User: The target is a CENP-V/GFA domain-containing protein from Streptomycetaceae: MAESIVVPDLWTGHCQCGDHAYEASGIPNDPHLCSCEHCTRLSGAPAMAWVGFHRDALKWTGPVGEPTYFSTWPTLHRGSCQRCRTQLTSVADGSDMIMVAIFSLSRSAELAPVGHSYREEAAPWMAITLAPDPQRRT

The starting antibody Fv, numbered sequentially along each chain (HC and LC), is: VH: EVQLVQSGAEVKKPGSSVKVSCKASGGSFSNSYISWVRQAPGQGLEWMGAIAVMFDLTNYAQKFQGRVTITADESTSTAYMELSSLRSEDTAVYYCARFLIDGPRQWYWGQGTLVTVSS VL: NFMLTQPHSVSESPGKTVTISCTRSSGSISKYNVQWYQQRPGSAPTTVIYEDTKRPSGVPDRFSGSIDSSSNSASLTISGLKTEDEADYYCQSPGSSSFPMIFGGGTKLTVL

Backbone model:
């Protein structure tokens, strides 16, 4: 066939227990690490990994629906599973984008971070070197 | 094929307890999210609670908190719902419903278990 | 929490088409999967639509589901109506960890 159908990329993710599962369609935007105090305290890790999708492209597909929210700022809401505590989303009021935790995605290995937000706040005993990303252009 | 078979009808006195079983077949039982839903005569469907079998994690509707206990036995692929301190208004058909975490995104229903609470 | 509102009853003649609505009170209905269940008298619910529009194996293609984002509602449409379709119909959508299965109040379909 001369006409190949361009199927939208479909990204699927879930929390550890499966209560919260989602599908996000489209091209993932700006995979990056974040070492801000909120990310490190909430995760217990030296950085979190995030990637963005258009808000309207994310659909909750699990048996429970949407996660439990905690606001780190009055306008920024982090979604996590109440039962297994997996961090899933970060959403700012008024934004068209929803950030999902890269490691909640089944295809997480395909999303190399191309940047590191709040790198200057990262633990001084740790060095992180990012792999080159052929898709990333500043 | 996913199938849920529940234990038979029961007649109970007020103040007693009932334990309904739900044996699942098809797919991995560990990957089940099993809900219990009841329906009083002439009424709609009322969610009571659920269990995520793999992690033995339960959640109960506030209305039933303290009276309902949901368990699962992986060796027999069977879930249980126990309701204590029964009253006449607990007369209902009790259903189990199964959602496979890694399967088709639909609920499969058991045949229902009639529990009648009367003196 | 949100509510799913259905008409109490609908009726239509054999061979005709009926549509049963399911309106979500808050939050976007299109962000969650909607299921439709058929319950004949004395029987357990059975799934006739899942994931908004999909039919389980064995459900006739005269059953269809749809979403209308502008009215924040889902619809079950049954074409070529048969007397065997007379039943109660429930919509359902996932809620949250505190209340993961939220059901509509049910619609009694009468085939006259």
């Amino acid at each position: 066939m001369a006409e190949s159908i361009v199927v939208p990329d479909l990204w699927t993710g879930h929390c550890q227990c499966g209560d919260h599962a989602y599908e996000a369609s489209g091209i993932p935007n700006d995979p990056h690490l974040c070492s801000c105090e909120h990310c490190t305290r909430l995760s217990g890790a030296p950085a979190m990994a995030w990637v963005g999708f258009h808000r309207d492209a994310l659909k909750w597909t699990g048996p429970v629906g949407e996660p439990t929210y905690f606001s780190t700022w009055p306008t920024l809401h982090r979604g996590s599973c109440q039962r297994c505590r997996t961090q899933l989303t970060s959403v700012a009021d008024g934004s068209d984008m929803i950030m999902v935790a890269i490691f909640s995605l089944s295809r997480s290995a395909e999303l190399a971070p191309v940047g590191h937000s709040y790198r200057e706040e990262a633990a001084p005993w740790m060095a992180i070197t990012l792999a080159p990303d052929p898709q990333r252009r500043t | 094929e996913v199938q849920l078979v529940q234990s038979g009808a029961e007649v109970k006195k007020p103040g007693s307890s009932v334990k309904v079983s739900c044996k699942a077949s098809g797919g991995s039982f560990s990957n089940s999210y099993i809900s219990w839903v009841r329906q009083a005569p002439g009424q709609g469907l009322e969610w009571m609670g659920a269990i995520a079998v793999m992690f033995d994690l339960t959640n109960y509707a506030q209305k039933f908190q303290g009276r309902v206990t949901i368990t699962a036995d992986e060796s027999t692929s069977t879930a249980y719902m126990e309701l204590s301190s029964l009253r006449s208004e607990d007369t209902a058909v009790y259903y189990c419903a199964r959602f496979l975490i890694d399967g088709p995104r639909q609920w499969y229903w058991g045949q229902g278990t009639l529990v009648t609470v009367s003196s | 929490n949100f509510m799913l509102t259905q008409p109490h009853s609908v009726s239509e003649s054999p061979g005709k088409t009926v549509t049963i609505s399911c309106t979500r009170s808050s939050g976007s209905i299109s962000k969650y999967n909607v299921q439709w269940y058929q319950q004949r008298p004395g029987s357990a619910p059975t799934t006739v639509i899942y994931e908004d529009t999909k039919r389980p194996s064995g459900v006739p293609d005269r059953f269809s589901g749809s979403i209308d984002s502008s009215s924040n509602s889902a619809s079950l449409t049954i074409s070529g109506l048969k007397t065997e379709d007379e039943a109660d119909y429930y919509c359902q959508s996932p809620g949250s960890s505190s209340f993961p299965m939220i059901f509509g109040g049910g619609t009694k379909l009468t085939v006259l």

Advisor: All structures and binding effects here are computed predictions, not experimental findings.

User: LC S97 grazes target H20, V64, T68 and Q82, while LC S98 makes no lasting contact. Are LC S97P and S98D together predicted to make a better or worse binder?

Advisor: A worse one, by prediction. The mutant cannot be placed reliably on the target, so contacts cannot explain why.

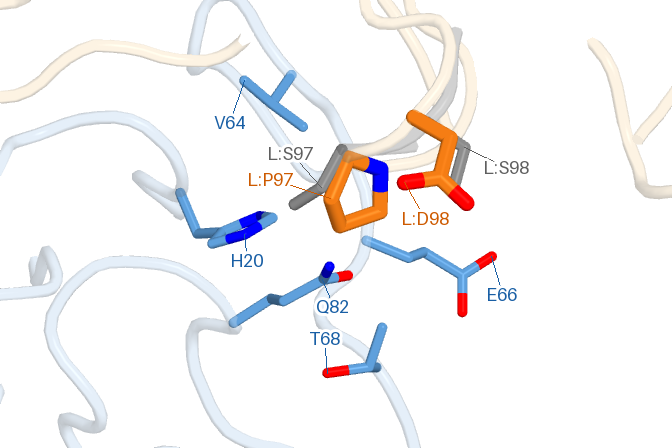
LC S97P and S98D near target H20, V64, T68 and Q82, with old side chains gray, new ones orange and target residues blue. Only one of the repeated predictions is pictured each time, with dashes for its possible hydrogen bonds; a bond that most other predictions lack is treated as absent in the text.

User: LC S30 brushes target K59, and LC G95 shares a backbone hydrogen bond with target V64. With LC S30I and G95Y, which way would binding move?

Advisor: Sharply downward, the predictions say, with no dependable structure. Tyrosine may not fit where glycine approaches the target, but neither replacement is tested alone.

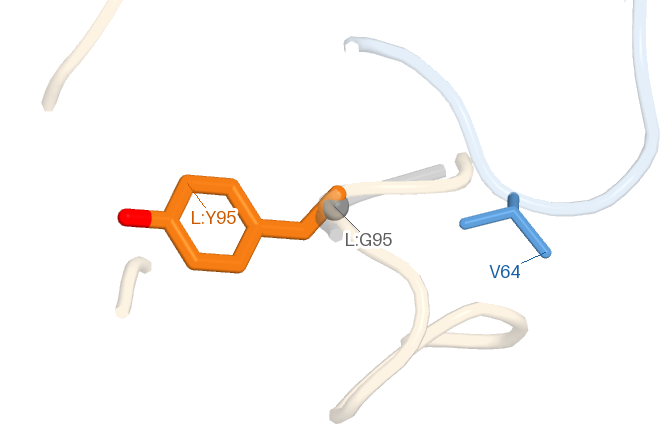
LC G95Y beside target V64.

User: Is weaker binding predicted for LC S30Y, replacing that serine near target K59?

Advisor: No, comparable binding is predicted, and the starting design remains the incumbent. The tyrosine hydrogen-bonds to target D56, perhaps too peripherally to matter.

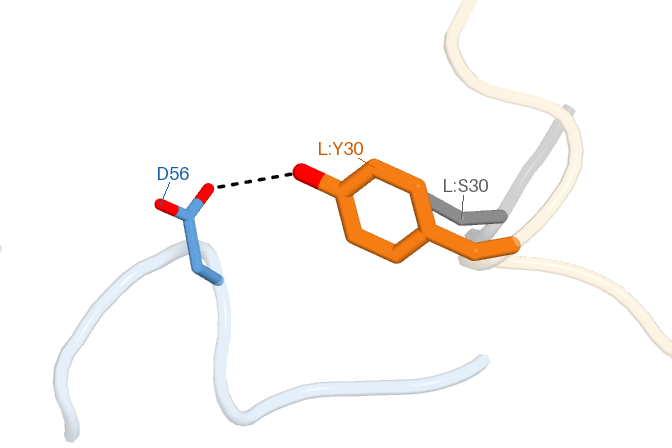
LC S30Y beside target D56.

User: HC A52, in CDR-H2, lightly contacts target D19 and R83. Does HC A52N make a better or worse binder?

Advisor: A far better one, as modelled, and it becomes the incumbent. Asparagine hydrogen-bonds to target D19 and the C17 backbone. Anchoring this loop twice apparently outweighs a lost bond between the HC L57 backbone and target R83.

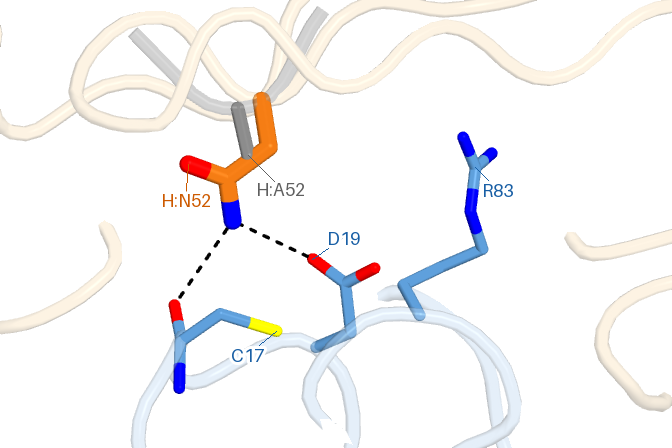
HC A52N among target C17, D19 and R83.

User: HC F55 rests against target C17. If the incumbent acquires HC F55M, where does binding go?

Advisor: Downward, in the prediction. Methionine still meets C17, but HC L57 loses that contact and HC I101 loses target P63. The rigid ring may support the surrounding packing.

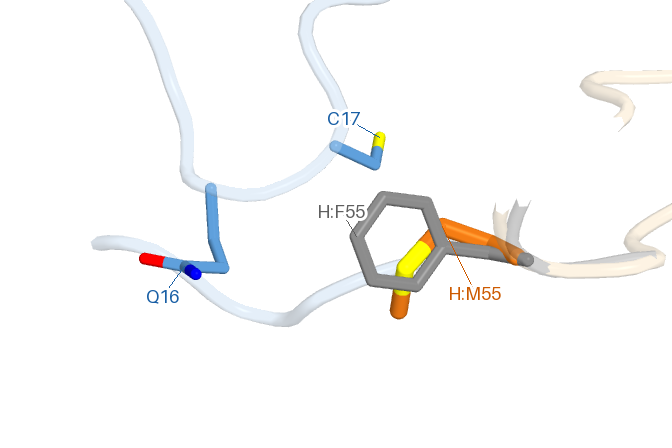
HC F55M near target Q16 and C17.

User: LC Y32, in CDR-L1, lies against target W60 and E66 and hydrogen-bonds to E66. Would one expect LC Y32F to bind less well?

Advisor: No, better binding is expected, and the replacement is kept. Phenylalanine gives up the hydrogen bond but covers target W60, G65 and E66. The ring seems to be what counts, and the hydroxyl may not repay the cost of shedding water.

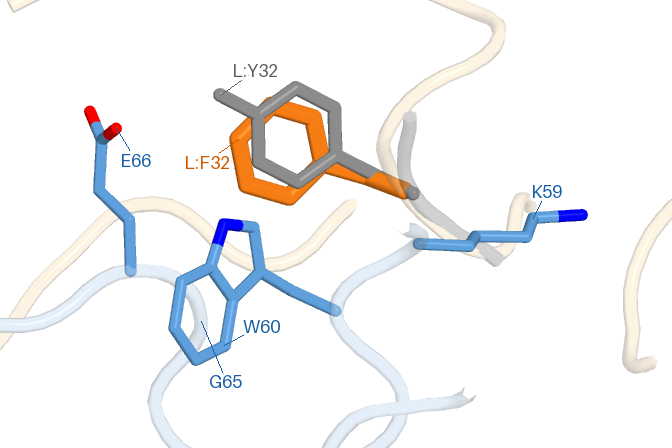
LC Y32F with target W60, G65 and E66.

User: LC D52, in CDR-L2, forms a salt bridge with target K59. Is the LC D52A mutant better or worse?

Advisor: Worse, by prediction. Alanine makes no stable contact, and LC N33 trades its bond to target K59 for contacts with W60 and T61. The lysine loses two partners, which probably explains the decline.

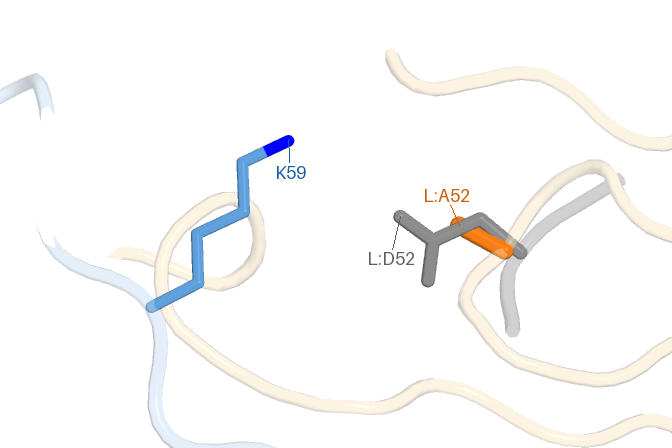
LC D52A beside target K59.

User: Returning to the ring against target C17, which way would HC F55I move binding?

Advisor: Predicted binding falls. Isoleucine touches C17 and HC M54 joins it, but HC L57 again loses that contact. As with methionine, hydrophobicity alone seems a poor substitute for the ring.

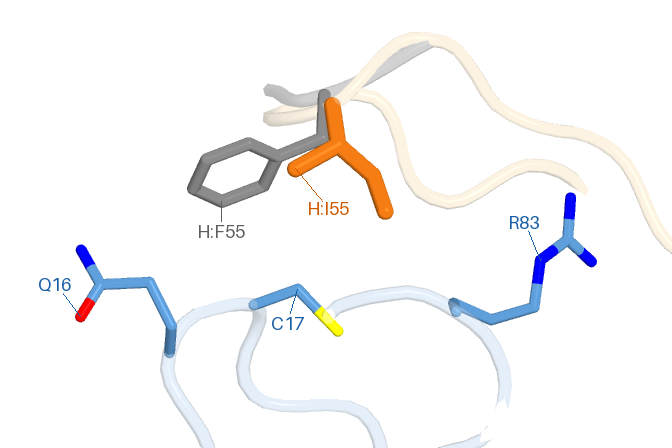
HC F55I near target Q16, C17 and R83.

User: LC P100, in CDR-L3, sits against target V64. Is weaker binding expected from LC P100L?

Advisor: Yes, much weaker binding is predicted. Leucine reaches target P63 and V64, but HC Y33 leaves V64 and bonds to target D19, while HC L57 and I101 lose packing. Proline's compact, rigid shape may keep both chains seated.

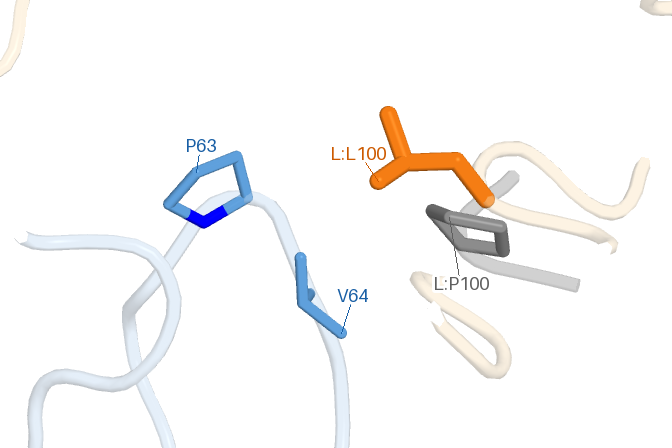
LC P100L with target P63 and V64.

User: LC P94 lies against target G65, and LC S97 skims the patch around target V64 and Q82. Do LC P94V and S97Y make a better or worse binder?

Advisor: Neither; predicted binding is comparable, so the incumbent stays. Valine contacts target V64 and G65, and tyrosine meets V64, Q82 and R83. HC F99 loses target G62, possibly offsetting those gains.

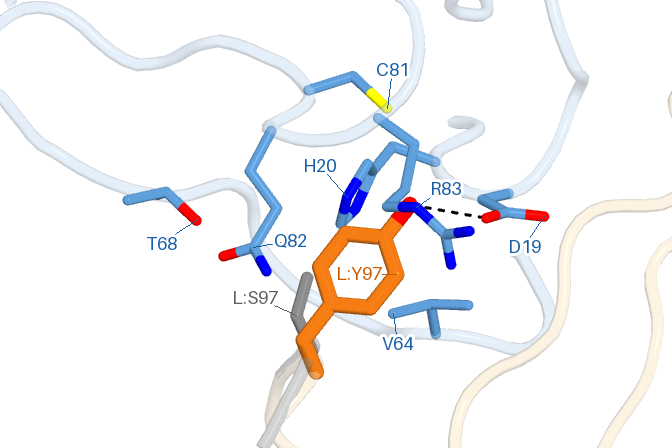
LC S97Y near target V64, Q82 and R83.

User: HC I101, in CDR-H3, touches target G18, and LC S97 still only skims its patch. Where would HC I101F with LC S97I take binding?

Advisor: Upward, as computed, and both join the incumbent. Phenylalanine spans target G18 and P63, while isoleucine settles against V64 and R83. Added nonpolar packing is a plausible cause, though neither replacement can be credited separately.

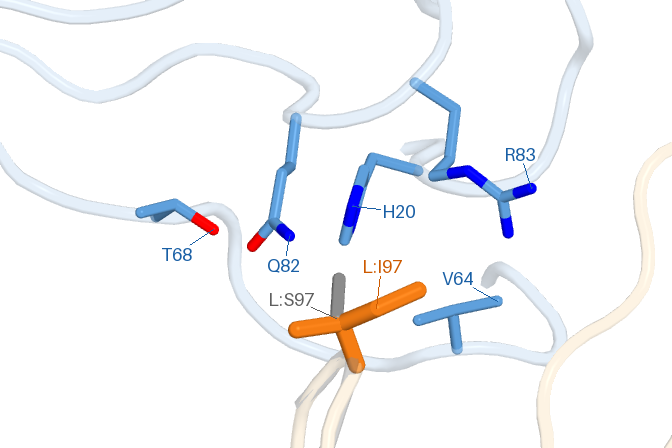
LC S97I near target V64, Q82 and R83.

User: Would one expect LC P100D, replacing the proline against target V64, to bind less well?

Advisor: Yes, a large loss is expected. Aspartate drops the V64 contact and merely grazes target P63. Besides removing proline's shape, it brings a charge that probably suits this nonpolar spot poorly.

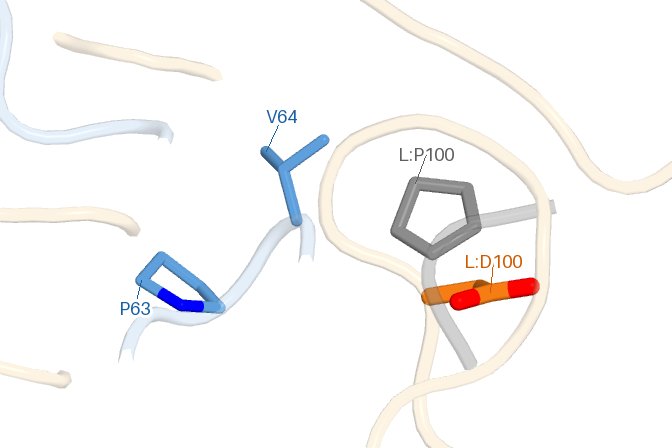
LC P100D with target P63 and V64.

User: HC R105 lies along target E23 and T61, forming a salt bridge with E23. Is HC R105N better or worse?

Advisor: Neither, by prediction, and arginine stays. Asparagine hardly reaches either residue, while LC N33 picks up T61. This bridge may be exposed to water and contribute little.

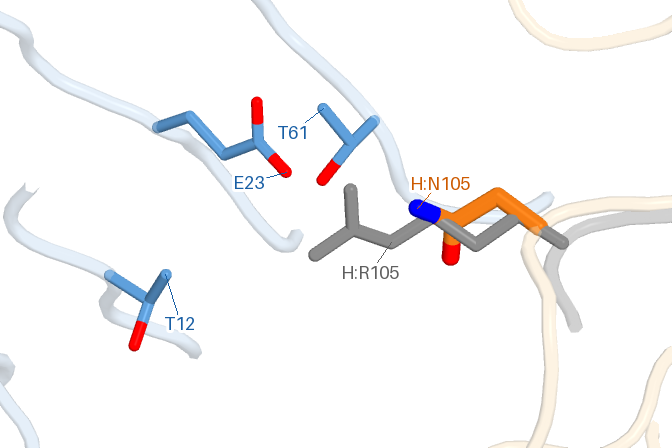
HC R105N near target E23 and T61.

User: LC K31 hydrogen-bonds to the backbones of target R55 and W60, and LC P100 contacts target V64. Which way would LC K31V with P100Y move binding?

Advisor: Steeply downward, in the model. Valine keeps only the W60 bond. Tyrosine touches V64 and bonds to target R83, but HC Y33, L57 and T58 lose contacts. The other LC P100 mutants suggest that removing proline could suffice, though LC K31V may contribute.

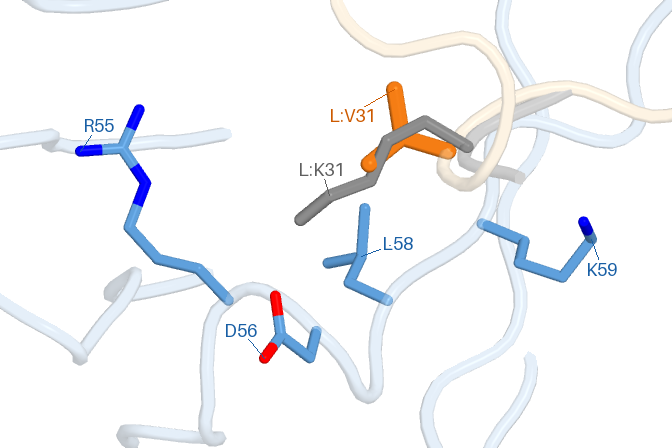
LC K31V near target R55, D56, L58 and K59.

User: HC N52 bonds to target D19 and the C17 backbone, while LC S30 brushes target K59. Is weaker binding predicted for HC N52T with LC S30N?

Advisor: Yes, weaker binding is predicted. Threonine retains only the D19 bond, and LC N30 still just brushes K59. The missing C17 bond is the likelier cause, although the pair is not separated.

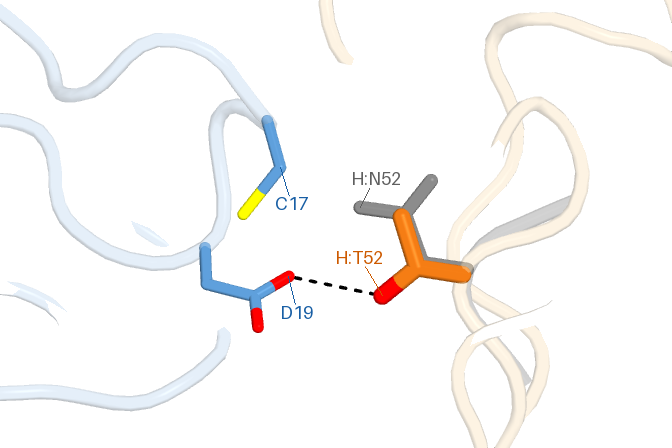
HC N52T with target C17 and D19.

User: HC F99 presses against target P63. Does HC F99Y make a better or worse binder?

Advisor: Neither; modelled binding is similar, and phenylalanine stays. Tyrosine keeps P63 and adds a hydrogen bond to the target T61 backbone, perhaps only replacing one made with water.

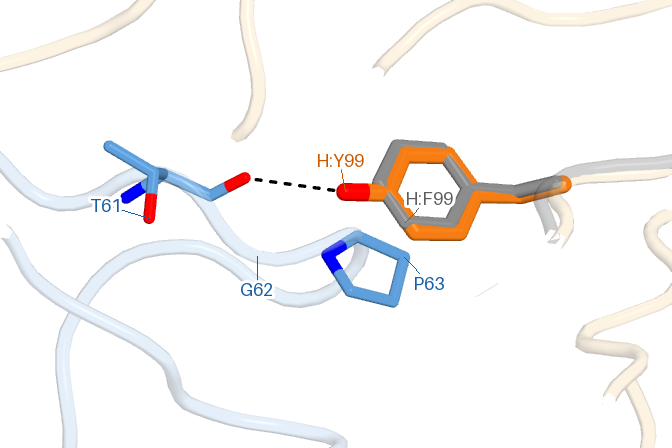
HC F99Y with target T61, G62 and P63.

User: Which design is best overall?

Advisor: The one carrying HC A52N, HC I101F, LC Y32F and LC S97I, predicted to bind far better than the start: VH: EVQLVQSGAEVKKPGSSVKVSCKASGGSFSNSYISWVRQAPGQGLEWMGAINVMFDLTNYAQKFQGRVTITADESTSTAYMELSSLRSEDTAVYYCARFLFDGPRQWYWGQGTLVTVSS VL: NFMLTQPHSVSESPGKTVTISCTRSSGSISKFNVQWYQQRPGSAPTTVIYEDTKRPSGVPDRFSGSIDSSSNSASLTISGLKTEDEADYYCQSPGSISFPMIFGGGTKLTVL

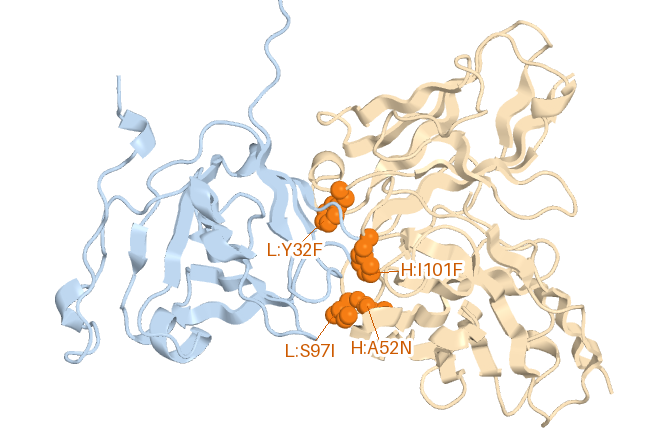
The final complex, with the target pale blue, the binder pale orange and side chains that differ from the start as orange spheres.

User: What does this target want from a binder?

Advisor: The predictions favor nonpolar packing along target W60 to E66, supplied by rings at HC Y33, F99 and W107 and by phenylalanine at LC 32. HC F101 and LC I97, favored as a pair, extend that cover, while LC K31, G95 and S96 hold the stretch through backbone hydrogen bonds. At the target's C17 to D19 loop, the preference is for asparagine at HC 52, which hydrogen-bonds to both C17 and D19, and an aromatic ring at HC 55. Target K59 appears best served by an acidic partner at LC 52.

The predictions argue most strongly against replacing LC P100. Bulk at LC 95 and the LC S97P and S98D pair also look unfavorable, though only double mutants support that. Extra hydrogen bonds from LC 30 or HC 99, like the HC R105 salt bridge, make little predicted difference.